# Fitting a minibinder to a class I methyltransferase

A proline, set in a loop between two strands, was the landmark of this binding site. The target was a class I SAM-dependent methyltransferase from Enterobacterales, and the binder was a helical protein of 74 residues. All structures and changes in binding described here were predicted by computation, and none was confirmed by measurement.

Target sequence: MRLFTNNGVGMRDIEQTPEIFWESHYDAMSPISNGIPGKIVVRFSEGLIPGKALELGCGRGDDAVWLAQQGWQVTAVDLSYRAIEYAAANASRSGVNINFERHDLTQTFPSGEFDLIVASFLESPLEFDRAPLFRAAFGHLAPGGLLLITSHGKVPNWSKHVRPFLPASEVLASLGPLPQGWEVQFCDEVSRVMTGPEGQQDEVSDAVVALKRA

Starting binder: SKIVERTFQRIKGNFRKNVRERTLTKESPLVLEEIEYFAQALKAKLREKGVTSEKELEELADRLRQEAVDLLSQ

The binder's first two helices met around that proline, the target's P197. The loop joining them ran past the target's F121, H152 and R192, and the start of helix 2 faced the target's F21 and W22. Each mutation was made in the binder, on the best design so far.

## 1. Mutant E34K

E34K was predicted to lower affinity sharply. In helix 2, E34 had hydrogen-bonded to the target's W158 and rested against M194. Lysine only grazed the target's V155, P156, S159 and M194. A carboxylate can accept a hydrogen bond from a tryptophan ring, whereas a charged amine cannot, which probably contributed to the loss. New contacts made by the binder's Y37 did not compensate.

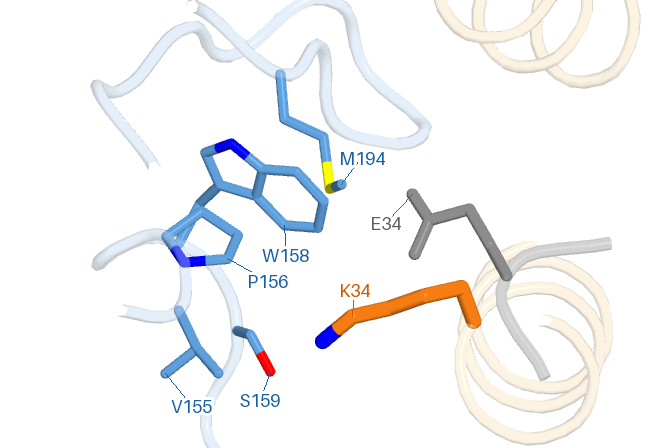
E34K beside the target's V155, P156, W158, S159 and M194, with the old side chain gray, the new one orange and target residues blue. Only one of the repeated predictions is pictured each time, with dashes for its possible hydrogen bonds; the text goes by what most predictions agree on, which may be fewer bonds.

## 2. Mutant K45N

With K45N, the binder was expected to bind about as before. K45, farther along helix 2, had formed a salt bridge with the target's E198. Asparagine offered a hydrogen bond instead, and the binder's R10 also lost its bridge to E198. A neutral polar partner apparently sufficed, but with no gain, lysine was retained.

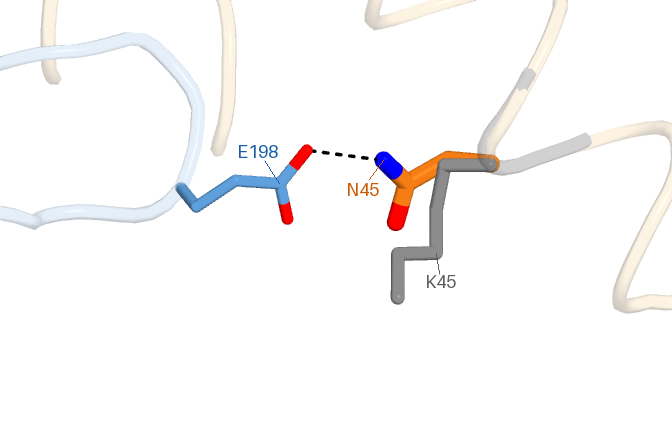
K45N with the target's E198.

## 3. Mutant Y37F

Once Y37F was made, the modelled interaction was essentially preserved. Phenylalanine lay against the target's W158 and P197, just as tyrosine had from this helix 2 position. The hydroxyl therefore seemed dispensable. The mutation was not carried forward.

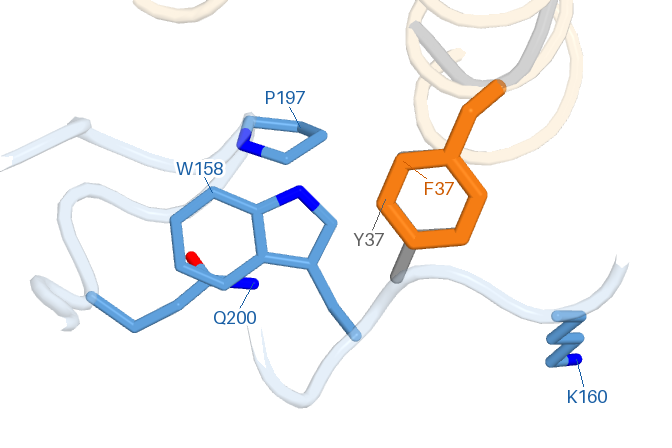
Y37F among the target's W158, K160, P197 and Q200.

## 4. Mutant P29S

The binder carrying P29S underperformed the best design so far in predicted binding. At the start of helix 2, proline had nestled against the target's F21, W22 and P125. Serine lost those contacts and merely brushed the target's E123 and H152. A small polar side chain was probably a poor match for this cluster of nonpolar rings.

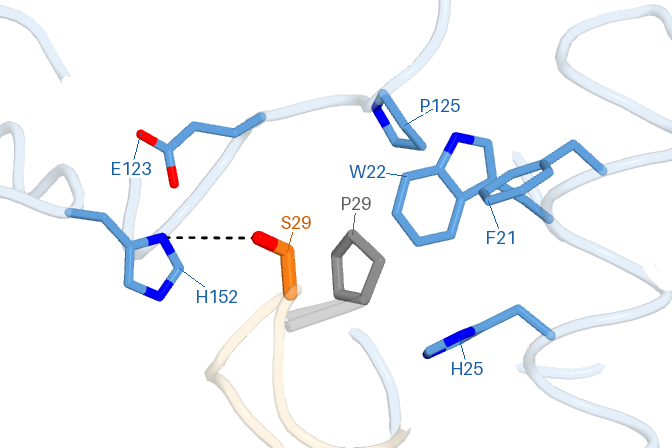
P29S with the target's F21, W22, H25, E123, P125 and H152.

## 5. Mutant Y37V

For Y37V, the expected binding was on par with the best design so far. Valine gave up tyrosine's close contact with the target's W158 and P197, touching them and nearby S159 and K160 only lightly. Even the aromatic ring thus appeared to contribute little, although it sat in the interface. Tyrosine stayed.

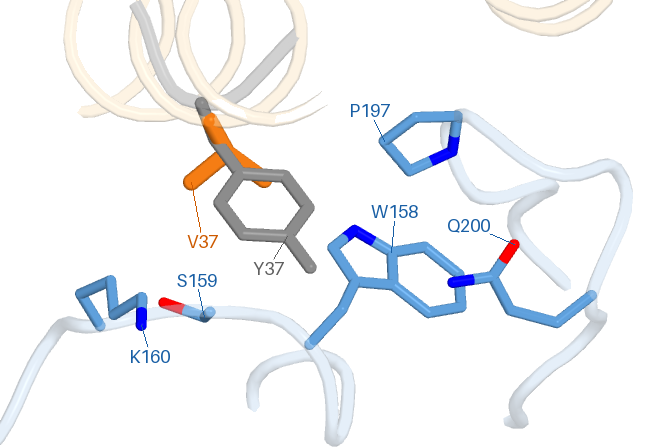
Y37V with the target's W158, S159, K160, P197 and Q200.

## 6. Mutant E27D

E27D lowered the computed affinity. In the binder's loop, E27 had both lain along the target's R60 and formed a salt bridge with it. Aspartate, one methylene shorter, kept the bridge but lost the packing, while remaining near the like charge of the target's D62. The binder's E21 and L30 also lost contacts. Conserving charge was apparently not enough without glutamate's reach.

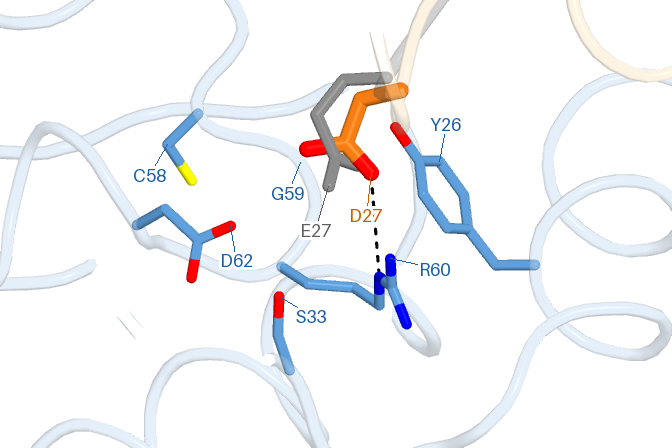
E27D with the target's Y26, S33, C58, G59, R60 and D62.

## 7. Mutant F38L

With F38L, the binder was predicted to bind much less avidly. The helix 2 phenylalanine had covered the target's G196 and P197, whereas leucine reached only P197. The binder's E34 also slipped off M194, and its R10 lost the bridge to E198. Glycine leaves the backbone exposed, and a flat ring may fit that surface in a way that an aliphatic side chain does not.

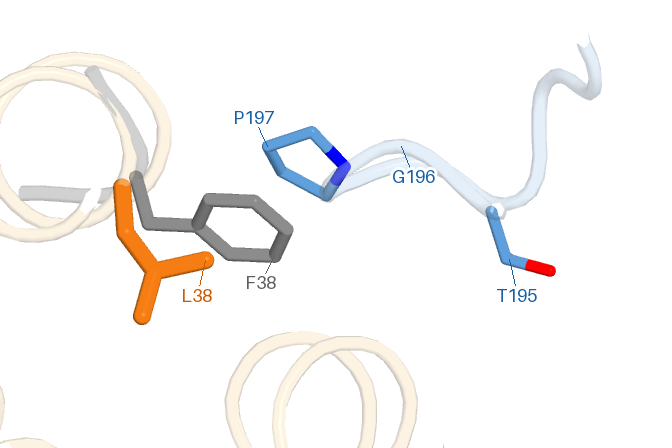
F38L with the target's T195, G196 and P197.

## 8. Mutant K45F

Once K45F was made, the modelled interaction was severely undermined. Phenylalanine pressed against the target's E198 in place of lysine's salt bridge, and the bridge from the binder's R10 disappeared too. K45N had lost both bridges without penalty, but had supplied a hydrogen bond. The likelier problem was therefore a bulky nonpolar ring crowding a carboxylate that had no polar partner left in the binder.

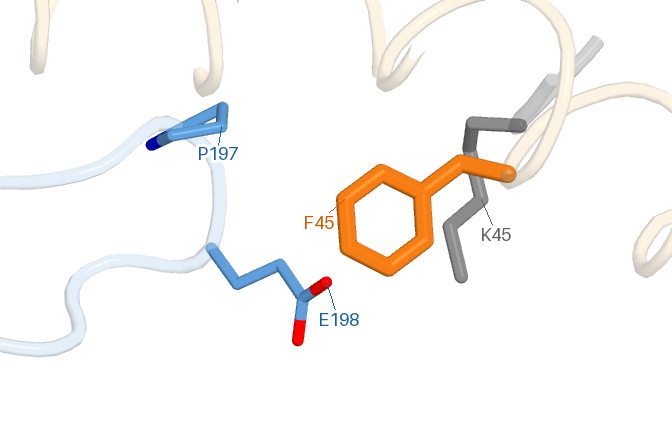
K45F with the target's P197 and E198.

## 9. Mutant T25Q

The binder carrying T25Q outperformed the best design so far in predicted binding. In the loop, threonine had contacted the target's F121 and H152. Glutamine kept F121, extended to R192 and hydrogen-bonded to D206. Nearby, the binder's K26 gained a hydrogen bond to the target's S33, while its T23 stopped packing against R192. A larger side chain may have filled this space better, though no single contact could be credited. This mutant became the best design so far.

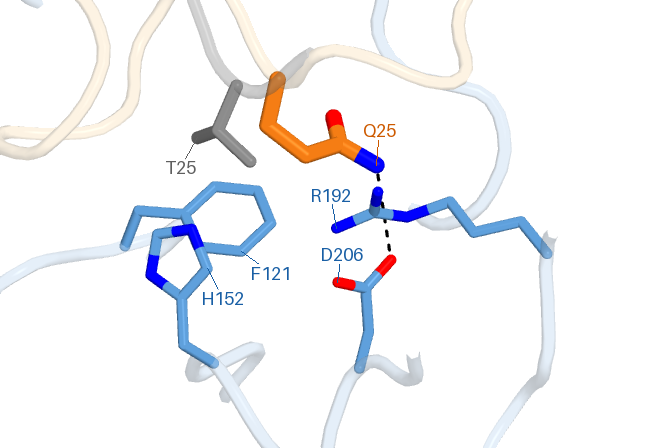
T25Q with the target's F121, H152, R192 and D206.

## 10. Mutant R22F

For R22F, binding was expected to be weaker than that of the T25Q design. Arginine, early in the binder's loop, had lain against the target's I36 and K39. Phenylalanine found no stable contact, and the hydrogen bonds from the binder's Q25 to D206 and K26 to S33 were lost. Arginine's flexible chain may have helped to seat the loop, so it was kept.

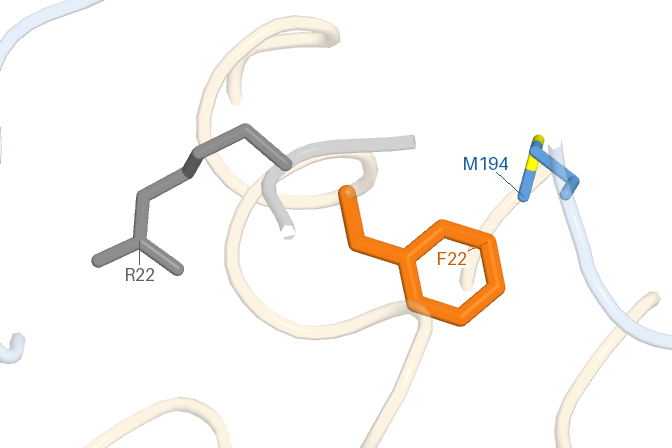
R22F, with the old binder laid onto the new pose and the target's M194 drawn.

## 11. Mutant E21M

E21M reduced the predicted affinity. At the end of helix 1, both glutamate and methionine hydrogen-bonded to the target's K39 through their backbone, so the direct contact did not explain the result. The binder's Q25 and K26 again lost their hydrogen bonds to D206 and S33, suggesting an indirect effect on the loop. Glutamate was retained.

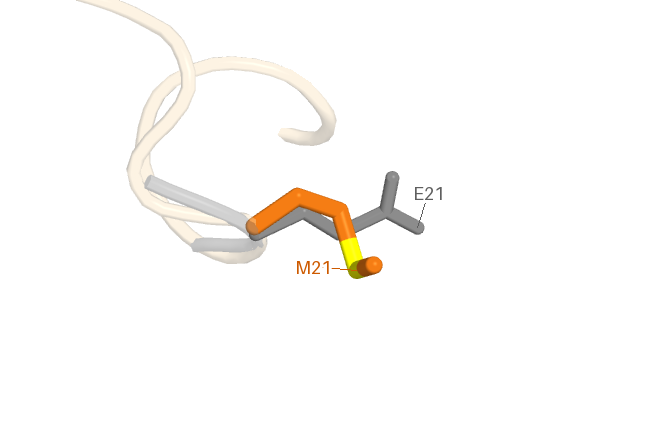
E21M, with no target residue close enough to be drawn.

## 12. Mutant P29F

With P29F, the binder was expected to bind more avidly. In the T25Q design, proline had touched the target's W22, F121 and E123. Phenylalanine left F121 but kept the other two, and spread across the target's F21, S124, P125, H161 and F165. Together with P29S, this suggested a largely aromatic pocket that rewarded nonpolar bulk. T25Q/P29F became the best design so far.

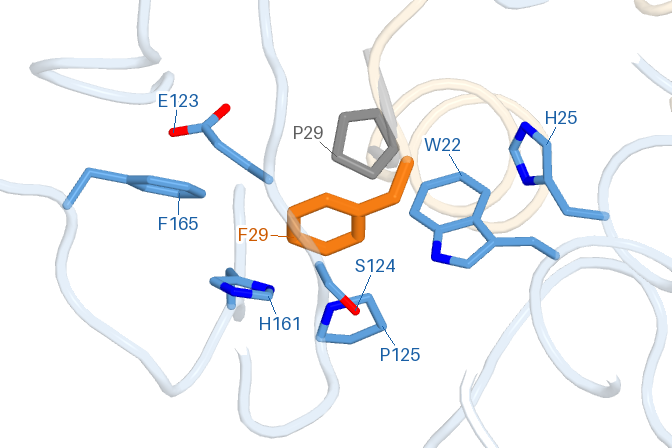
P29F with the target's W22, H25, E123, S124, P125, H161 and F165.

## 13. Mutant Q74H

Once Q74H was made, the computed interaction remained about the same. At the binder's C-terminus, glutamine and histidine alike only skimmed the target's N34. The neighboring binder residue S73 gained hydrogen bonds to the target's S30 and the backbone of I32, without evident benefit. The mutation was not adopted.

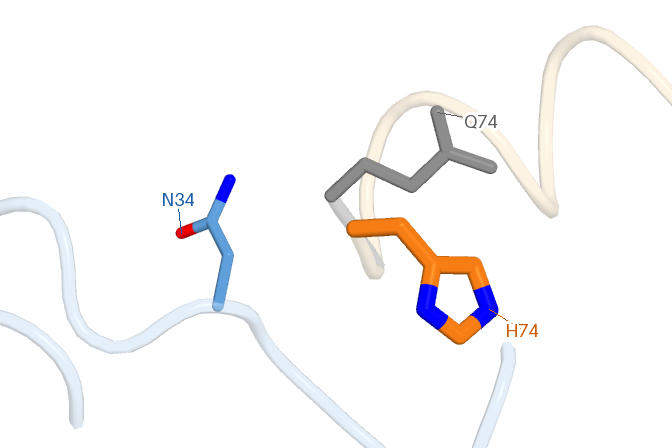
Q74H with the target's N34.

## 14. Mutant F38A

The binder carrying F38A fell short of the best design so far in predicted binding. Alanine lost the target's G196 and scarcely reached P197, while the binder's Y37 shifted from W158 and P197 to S159. As with leucine, losing the ring was the probable cause. The penalty was smaller than for F38L, but the parent designs differed, so the two could not be compared directly. Phenylalanine stayed.

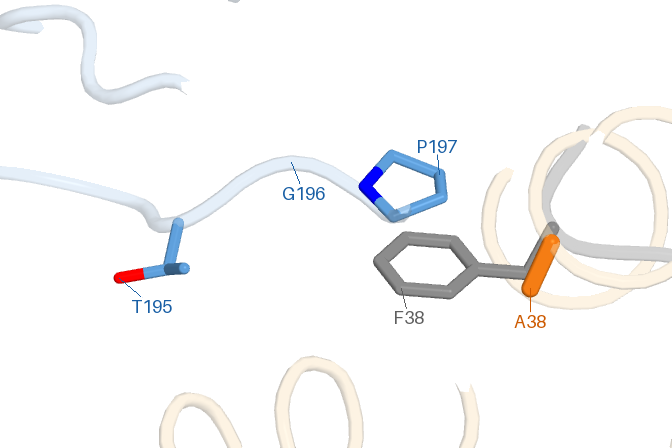
F38A with the target's T195, G196 and P197.

## 15. Mutant Q25I

For Q25I, the expected binding matched that of the best design so far. Isoleucine preserved glutamine's packing against the target's F121, H152 and R192, but could not hydrogen-bond to D206. That bond thus seemed dispensable, and reaching R192, which threonine had not done, became the more plausible source of the earlier gain. Glutamine was retained.

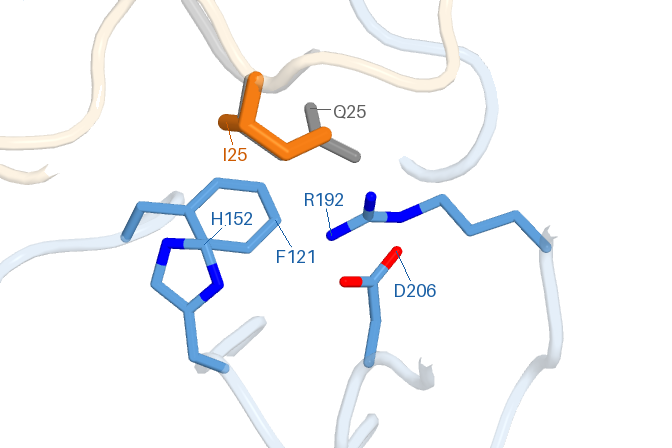
Q25I with the target's F121, H152, R192 and D206.

## What the target wants from a binder

The best design overall was T25Q/P29F, predicted to bind far better than the starting binder, with a confidently modelled interface.

Final binder: SKIVERTFQRIKGNFRKNVRERTLQKESFLVLEEIEYFAQALKAKLREKGVTSEKELEELADRLRQEAVDLLSQ

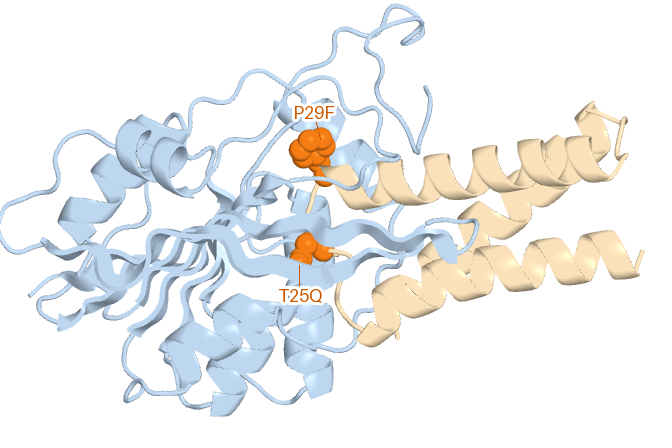
The final complex, with the target pale blue, the binder pale orange and the side chains that differ from the start as orange spheres.

The predictions favored phenylalanine at two binder positions: 29, in the pocket lined by the target's F21, W22, P125 and F165, and 38, over the target's G196 and P197. Position 25 did best with a side chain that spanned the target's F121 and R192, whether glutamine or isoleucine. Around these, the predictions favored glutamate at 34 as a hydrogen-bond acceptor for the target's W158, a polar partner at 45 for the target's E198, and the original E21, R22 and E27 in and beside the binder's loop. Positions 37 and 74 tolerated the substitutions tried.

The changes predicted to cost most were reversing the charge at 34, replacing the ring at 38 with leucine, and placing an aromatic ring at 45. The predictions also argued against small side chains at 29 or 38, a shorter acid at 27, and nonpolar replacements at 21 or 22.